The target is an RNA polymerase sigma factor 70 region 4 type 2 domain-containing protein from Sphingobacterium.

Target sequence: MNTFDEIFFKDIFHTYYDKIFLGFYKRTNSYEIAQDLTQLTFIKFWNYRDSHDFNLSAEIQLFRKAKLIFIDWLRKQANERELMKSIKESGKINFEEIQVDLKNSLSHAVDQLPPMRKKVFLLSYIEGFSHKEIAEKLNISIRTVDGHVLKALQQLRKILALIFILQNIN

Starting minibinder: SVKETRFNILVAIIYVMDQMDIADNEEQFDTLFDIHEDLRDLVHSKNTDGMEEKFQAILGRLREYEKKVNQ

Backbone model:
């Protein structure tokens, strides 16, 4: 008998979590956002279980919910996105015009990273070590290395947003 | 030097990630994602032969993207 119960949900969760996560990670390029959207997808899958059609693939129905979650996330970002788009258009900024200022700002921002995060980040992006090599070198998990690198990138990207804001305030 | 080139690649990576956030459609996002992945692969490549030339080729693709978007 086909019922959407806790056992069915746990089976779907364990079967598809990584695939859903990687889909969000590809689209958002952020571990934390991908994790949040993945968790929300499964929460919605459970909460709307009465609408589940056992004559259709669970995978298809789950991925439809993931798509809707992603669309809602994009709409929520629209206000920040419109500000950044307006700044970009008014300044006619492209990579060649901003790269020197960005390079100087990012050099400064890297120096402000917490010590372990800075160490992992420099080994990855400046010394050229893989995350696996860094994990072995520092005797930490690959997942911890991934977390440090992603959080470092997020912090550095906030500096870029600040540069754009400061240039357009003055 | 290889380290200086890697830092310049990092600068491009940060810029491209921010451009992905403001992409207008899936085609623009996917173009930027592919550029980002190629920059990431280049900066972590063990074979550093021709790294600067490869970086300039990827920057050419970014320049084409920006030309199209700014039309």
């Amino acid at each position: 008998m086909n019922t959407f119960d806790e056992i069915f949900f746990k089976d779907i969760f364990h079967t598809y979590y990584d695939k859903i996560f990687l889909g969000f990670y590809k689209r958002t390029n952020s571990y934390e956002i991908a994790q949040d959207l993945t968790q929300l997808t499964f929460i919605k899958f459970w909460n709307y279980r009465d609408s589940h059609d056992f004559n259709l693939s669970a995978e298809i129905q789950l991925f439809r919910k993931a798509k809707l979650i992603f669309i809602d996330w994009l709409r929520k970002q629209a206000n920040e996105r419109e500000l950044m788009k307006s700044i970009k258009e008014s300044g006619k900024i492209n990579f060649e015009e901003i790269q020197v200022d960005l390079k100087n700002s990012l050099s400064h921002a890297v120096d402000q990273l917490p010590p372990m995060r800075k160490k992992v980040f420099l080994l990855s992006y400046i010394e050229g070590f893989s995350h696996k090599e860094i994990a072995e070198k520092l005797n930490i998990s690959i997942r911890t290395v991934d977390g440090h690198v992603l959080k470092a990138l997020q912090q550095l990207r906030k500096i870029l947003a600040l540069i754009f804001i400061l240039q357009n305030i003055n | 030097s290889v380290k200086e080139t890697r830092f310049n690649i990092l600068v491009a990576i940060i810029y491209v990630m921010d451009q992905m956030d403001i992409a207008d459609n899936e085609e623009q996002f996917d173009t930027l994602f592919d550029i980002h992945e190629d920059l990431r692969d280049l900066v972590h490549s063990k074979n550093t032969d021709g790294m600067e030339e490869k970086f300039q080729a990827i920057l050419g693709r970014l320049r084409e993207y920006e030309k199209k978007v700014n039309q």

Every structure and binding effect here is a computed prediction, plausible but not measured.

Q: What does p.Leu10Phe/p.Glu37Asp do to the starting binder?

A: Computed binding goes down sharply, and the model cannot place the mutant with confidence. Leu10, in the binder's first helix, rests against target Phe121 and Tyr125, while Glu37, in the second, has no consistent contact. A larger ring may crowd that aromatic patch, but the two substitutions cannot be judged separately.

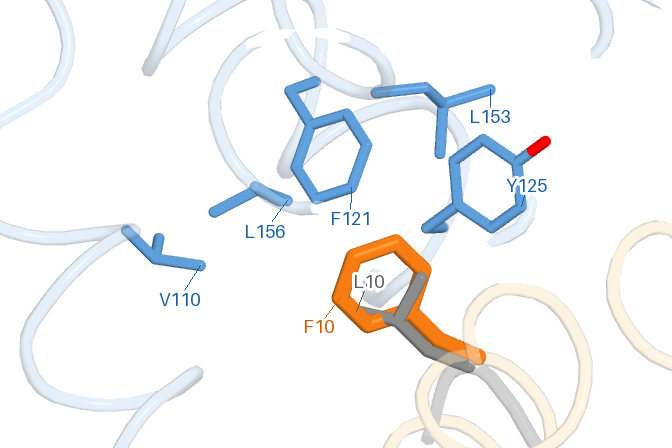
The p.Leu10Phe substitution, overlaid on the earlier pose near target Phe121 and Tyr125, with the old side chain gray, the new one orange and target residues blue. In every panel, a dashed line is a polar contact in that particular model; the text goes by what most predictions agree on, which may be fewer bonds.

Q: How does p.Asp21Ala/p.Phe55His fare?

A: It is a predicted gain and becomes the working design. Asp21, at the end of the first helix, gives up a salt bridge to target Arg157, and alanine only grazes Arg75, Arg81 and Arg157. Nearby, binder Met20 and Ile22 gain contacts with target Leu74 and Met84, so a smaller side chain may let this end settle closer. Position 55, in the third helix, has no lasting target contact either way, though it could contribute indirectly.

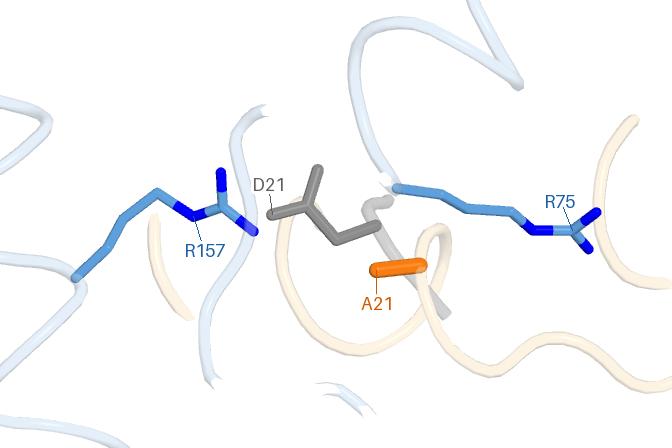
The p.Asp21Ala substitution with target Arg75 and Arg157.

Q: What happens with p.Asn8Gln?

A: The modelled interface deteriorates badly, leaving no reliable pose. Asn8, in the first helix, hydrogen-bonds to target Lys103. Glutamine offers the same amide on a longer arm, which suggests that reach matters here.

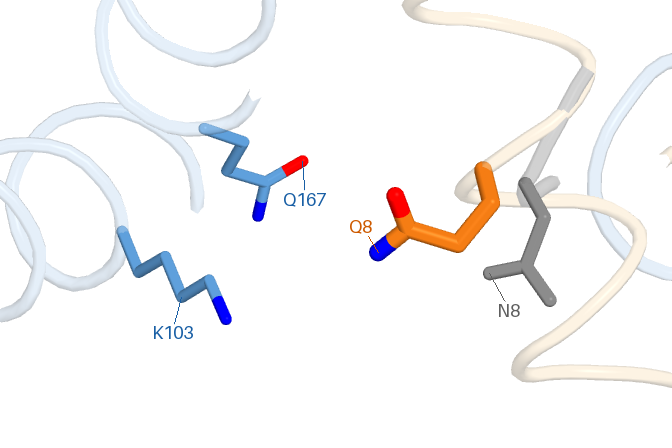
The p.Asn8Gln substitution with target Lys103 and Gln167.

Q: And with p.Gln19Leu/p.Glu66Lys?

A: This is a large predicted loss, with no dependable placement of the binder. Gln19, in the first helix, only brushes target Phe164. Glu66, in the third, lies against target Asn94 and hydrogen-bonds to the backbone of Phe95. Lysine cannot accept such a bond, a possible cause, although Leu19 may share the blame.

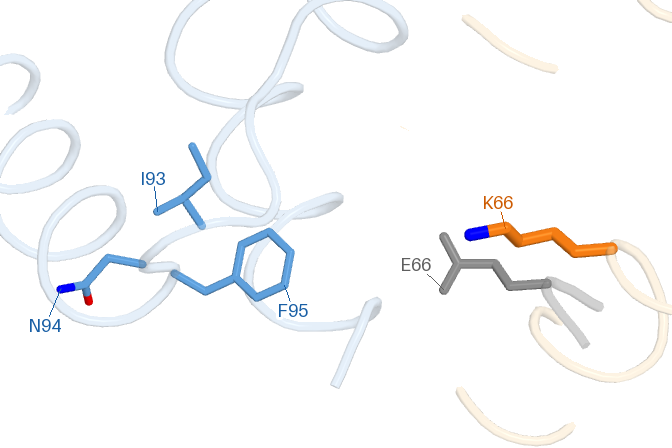
The p.Glu66Lys substitution with target Ile93, Asn94 and Phe95.

Q: What is the effect of p.Asp18Glu?

A: Computed binding goes up, and the substitution joins the working design. Like aspartate, this first-helix glutamate pairs with target Arg157 and touches Leu160, but it also reaches Met84. The extra methylene seems to add packing while preserving the charge pair.

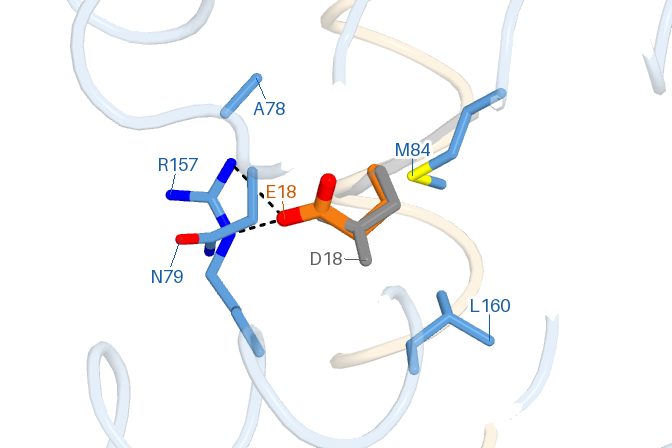
The p.Asp18Glu substitution with target Met84, Arg157 and Leu160.

Q: What follows from p.Ala21Asp?

A: It is expected to hurt. The backbone of Ala21 now hydrogen-bonds to target Arg75 and Arg81. Aspartate replaces these bonds with a salt bridge to Arg81, while binder Met20, Glu26 and Phe29 lose their contacts with target Leu74, Arg64 and Ile71. Close approach apparently counts for more than the charge pair, which supports a role for alanine in the earlier double mutant.

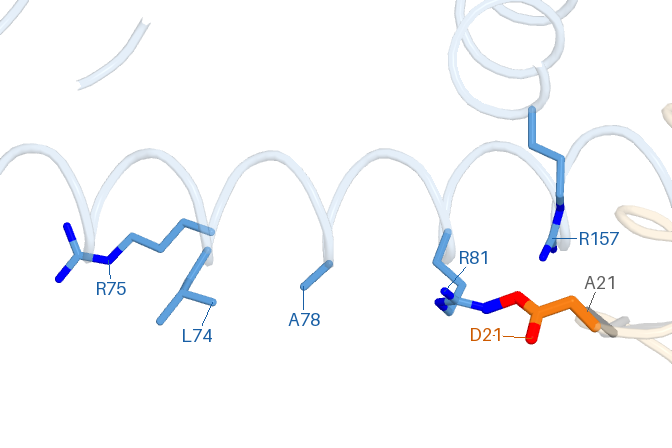
The p.Ala21Asp substitution with target Leu74, Arg75 and Arg81.

Q: How does p.His44Phe compare with the working design?

A: Computed binding goes down. Either ring, at the end of the second helix, leans on target Tyr125, so the local contacts do not explain the result. Elsewhere, binder Arg6 leaves Tyr125, and the backbones of Ala21 and Ile22 lose hydrogen bonds to target Arg81 and Lys88.

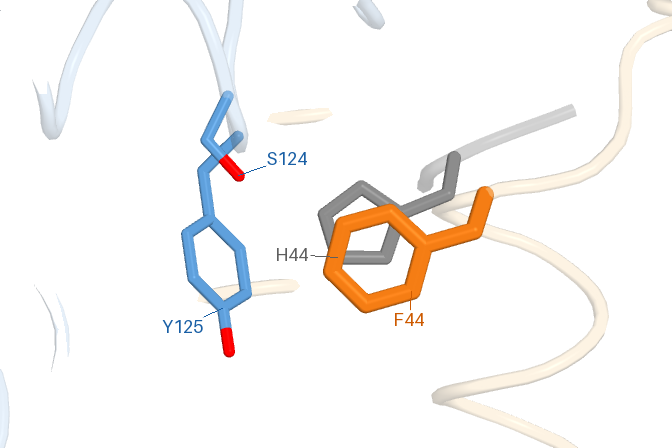
The p.His44Phe substitution with target Ser124 and Tyr125.

Q: What about p.Leu10Met/p.Val11Leu?

A: The predicted loss is severe, and the binder's position becomes uncertain. Leu10 sits on target Phe121 and Tyr125, and Val11 nestles among Phe95, Leu102, Lys103 and Leu106. Both replacements remain hydrophobic, so shape probably matters, though either could be responsible.

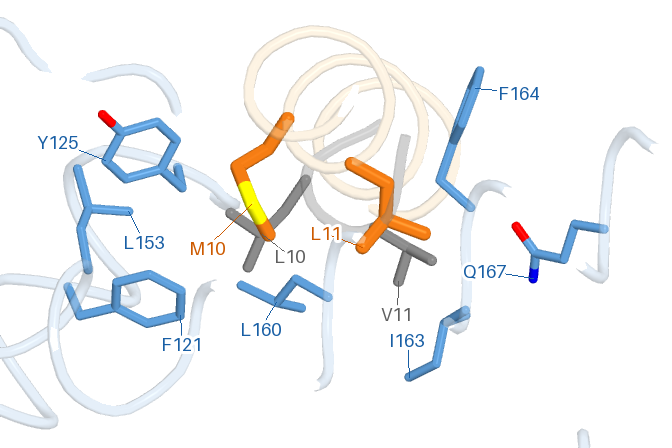
The p.Leu10Met/p.Val11Leu substitutions with target Phe121, Tyr125, Leu160 and Phe164.

Q: What does p.Arg40Gln change?

A: The modelled interface improves, and this mutant becomes the working design. Glutamine, in the second helix, keeps arginine's hydrogen bond to target Tyr125 but drops the one to the Lys26 backbone. Removing a positive charge near target Lys26 and Arg27 may ease repulsion. Binder Met17, Met20 and Ile22 also gain packing on target Leu74, Phe70 and Arg81, while Ile14 and Tyr15 give up some contacts.

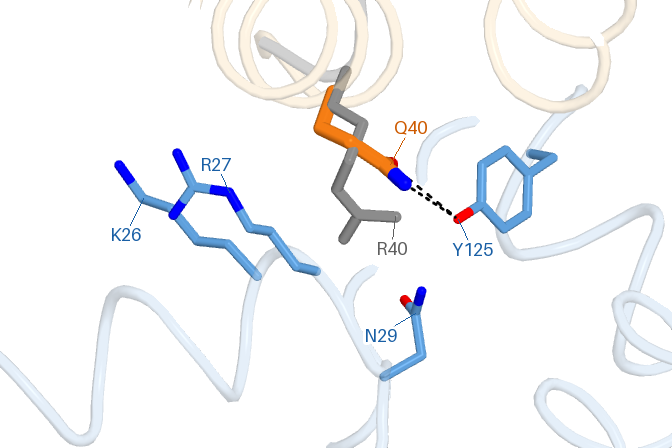
The p.Arg40Gln substitution with target Lys26, Arg27 and Tyr125.

Q: How does the model treat p.Tyr15Ile/p.Phe33Met?

A: Computed binding falls steeply. Tyr15, in the first helix, spans target Phe95, Leu160 and Phe164; isoleucine loses Phe164 and meets Ile98, Gln99 and Leu102. In the second helix, Met33 retains target Arg27 and Phe70 but loses Lys67. Binder Val11 and Ala12 also leave Phe95, hinting that one or both rings help seat the binder.

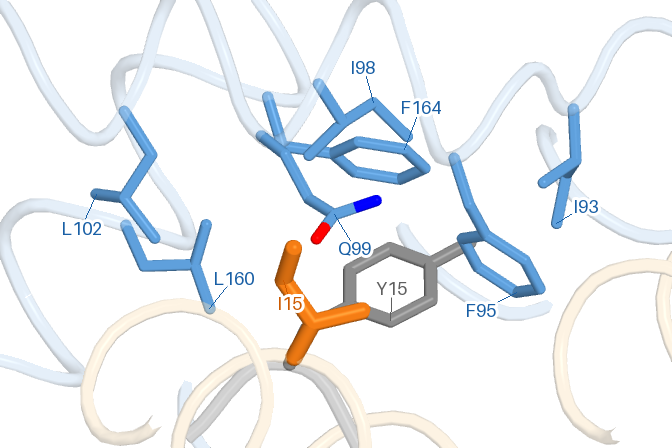
The p.Tyr15Ile substitution with target Phe95, Ile98, Leu102, Leu160 and Phe164.

Q: What comes of p.Ile14Trp/p.Ile22Phe?

A: The pair is expected to hurt. Trp14 adds target Leu153 to isoleucine's contacts with Leu156, Arg157 and Leu160. Phe22, however, keeps only target Met84, losing Arg81, Lys85 and Lys88, and binder Tyr15 slips off Leu160 and Phe164. Extra bulk at either site may displace the first helix.

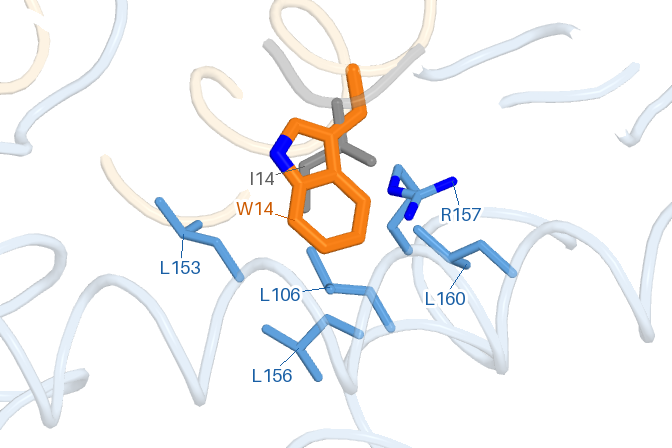
The p.Ile14Trp substitution with target Leu153, Leu156, Arg157 and Leu160.

Q: What is the result of p.Glu66Met?

A: It brings a predicted loss. Glu66 lies along the target's Ile93, Asn94 and Phe95, whereas methionine touches Lys92 and Asn94 and forfeits the hydrogen bond to the Phe95 backbone. As the lysine mutant also hinted, this position seems to need a good hydrogen-bond acceptor.

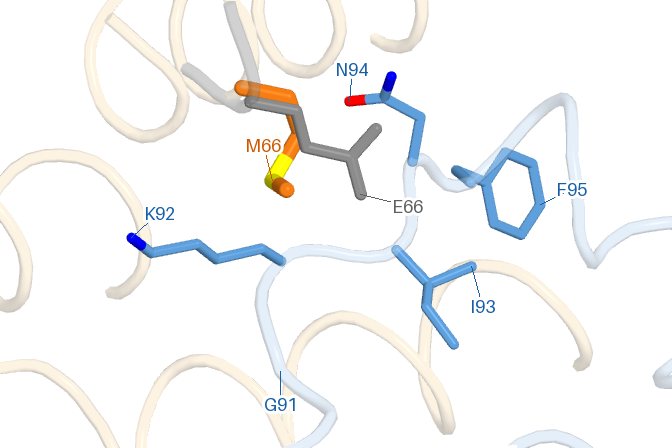
The p.Glu66Met substitution with target Lys92, Ile93, Asn94 and Phe95.

Q: How does p.Glu18Gln/p.Glu37Asp perform?

A: The modelled interface deteriorates greatly. Neutral Gln18 loses the salt bridge to target Arg157 and the contact with Met84, touching Leu160 and Phe164. Asp37 preserves the salt bridges that Glu37 now makes with target Lys26 and Arg27. Position 18 looks the likelier cause, but Asp37 appears in an earlier losing pair too and cannot be cleared.

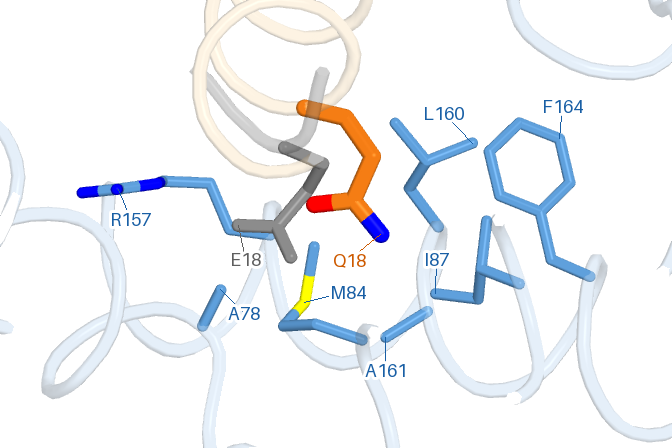
The p.Glu18Gln substitution with target Met84, Arg157, Leu160 and Phe164.

Q: And p.Glu18Asp/p.His36Tyr?

A: This mutant is expected to hurt considerably. Asp18 keeps glutamate's partners. In the second helix, His36 rests on target Arg27, while tyrosine bonds to that residue's backbone and meets Phe70. Binder Met20 loses Phe70, perhaps displaced by the new ring. The earlier preference for glutamate over aspartate may also contribute.

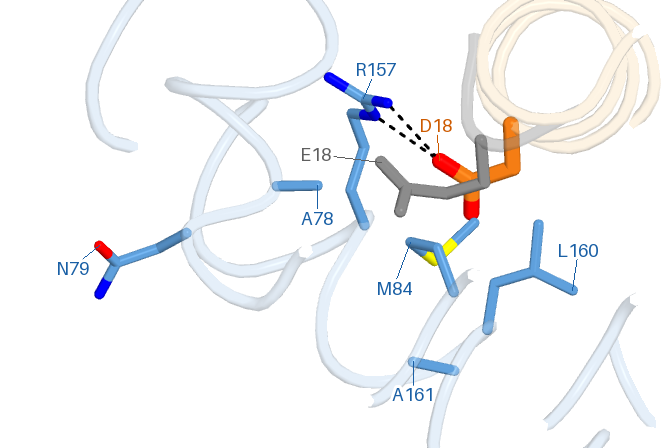
The p.Glu18Asp substitution with target Met84, Arg157 and Leu160.

Q: What does p.Glu18Lys do?

A: Computed binding drops a long way. Lysine abandons target Met84, Arg157 and Leu160 and touches only Phe164, plausibly because Arg157 repels it. Binder Asp24 also loses its salt bridge to target Lys88.

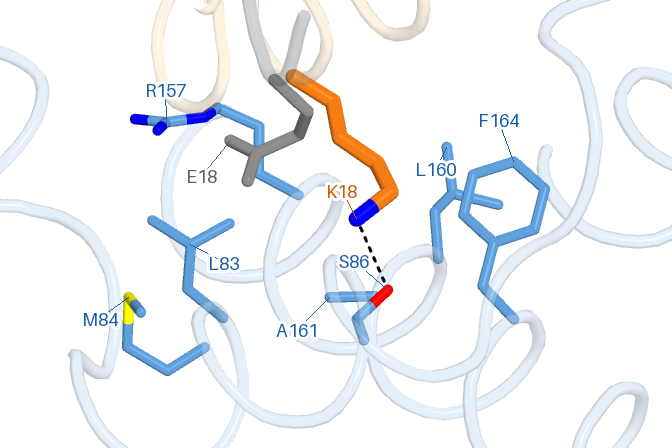
The p.Glu18Lys substitution with target Met84, Arg157, Leu160 and Phe164.

Q: Which design comes out best?

A: The one carrying p.Asp18Glu/p.Asp21Ala/p.Arg40Gln/p.Phe55His, a large predicted gain over the start, with a confidently modelled interface.

Final sequence: SVKETRFNILVAIIYVMEQMAIADNEEQFDTLFDIHEDLQDLVHSKNTDGMEEKHQAILGRLREYEKKVNQ

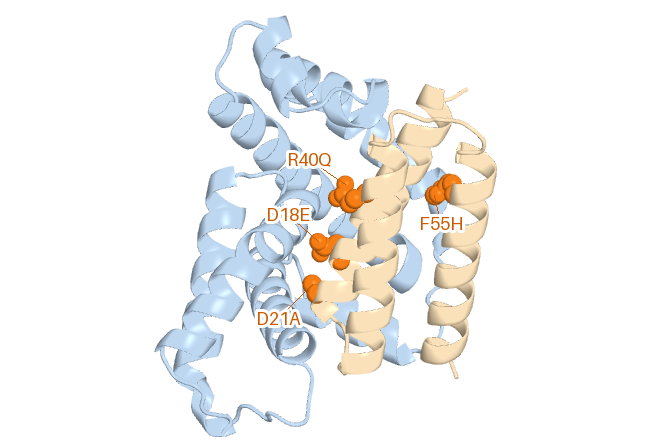
The final complex, with the target pale blue, the binder pale orange and the side chains that differ from the start as orange spheres.

Q: What does this target want from a binder?

A: The predictions favor a first helix with closely fitted hydrophobic side chains. Binder Phe7, Leu10, Val11, Ile14, Tyr15 and Ile22 cover target residues including Met84, Phe95, Leu106, Tyr125 and Leu160. Reshaping this face fares poorly, although it is only tried through paired substitutions.

Around that face, they favor a short amide at binder position 8 for target Lys103, glutamate at 18 for Arg157, and a small residue at 21 whose backbone can approach Arg75 and Arg81. Beside target Tyr125, glutamine is preferred at 40 and histidine at 44. Glutamate at 66 holds the Phe95 backbone, and the second helix presents acids to target Lys26, Arg27, Arg64 and Lys67.

The predictions argue against positive charge at binder positions 18 and 40, lengthening Asn8, removing the acceptor at 66, and adding a salt bridge at 21 at the expense of the surrounding contacts.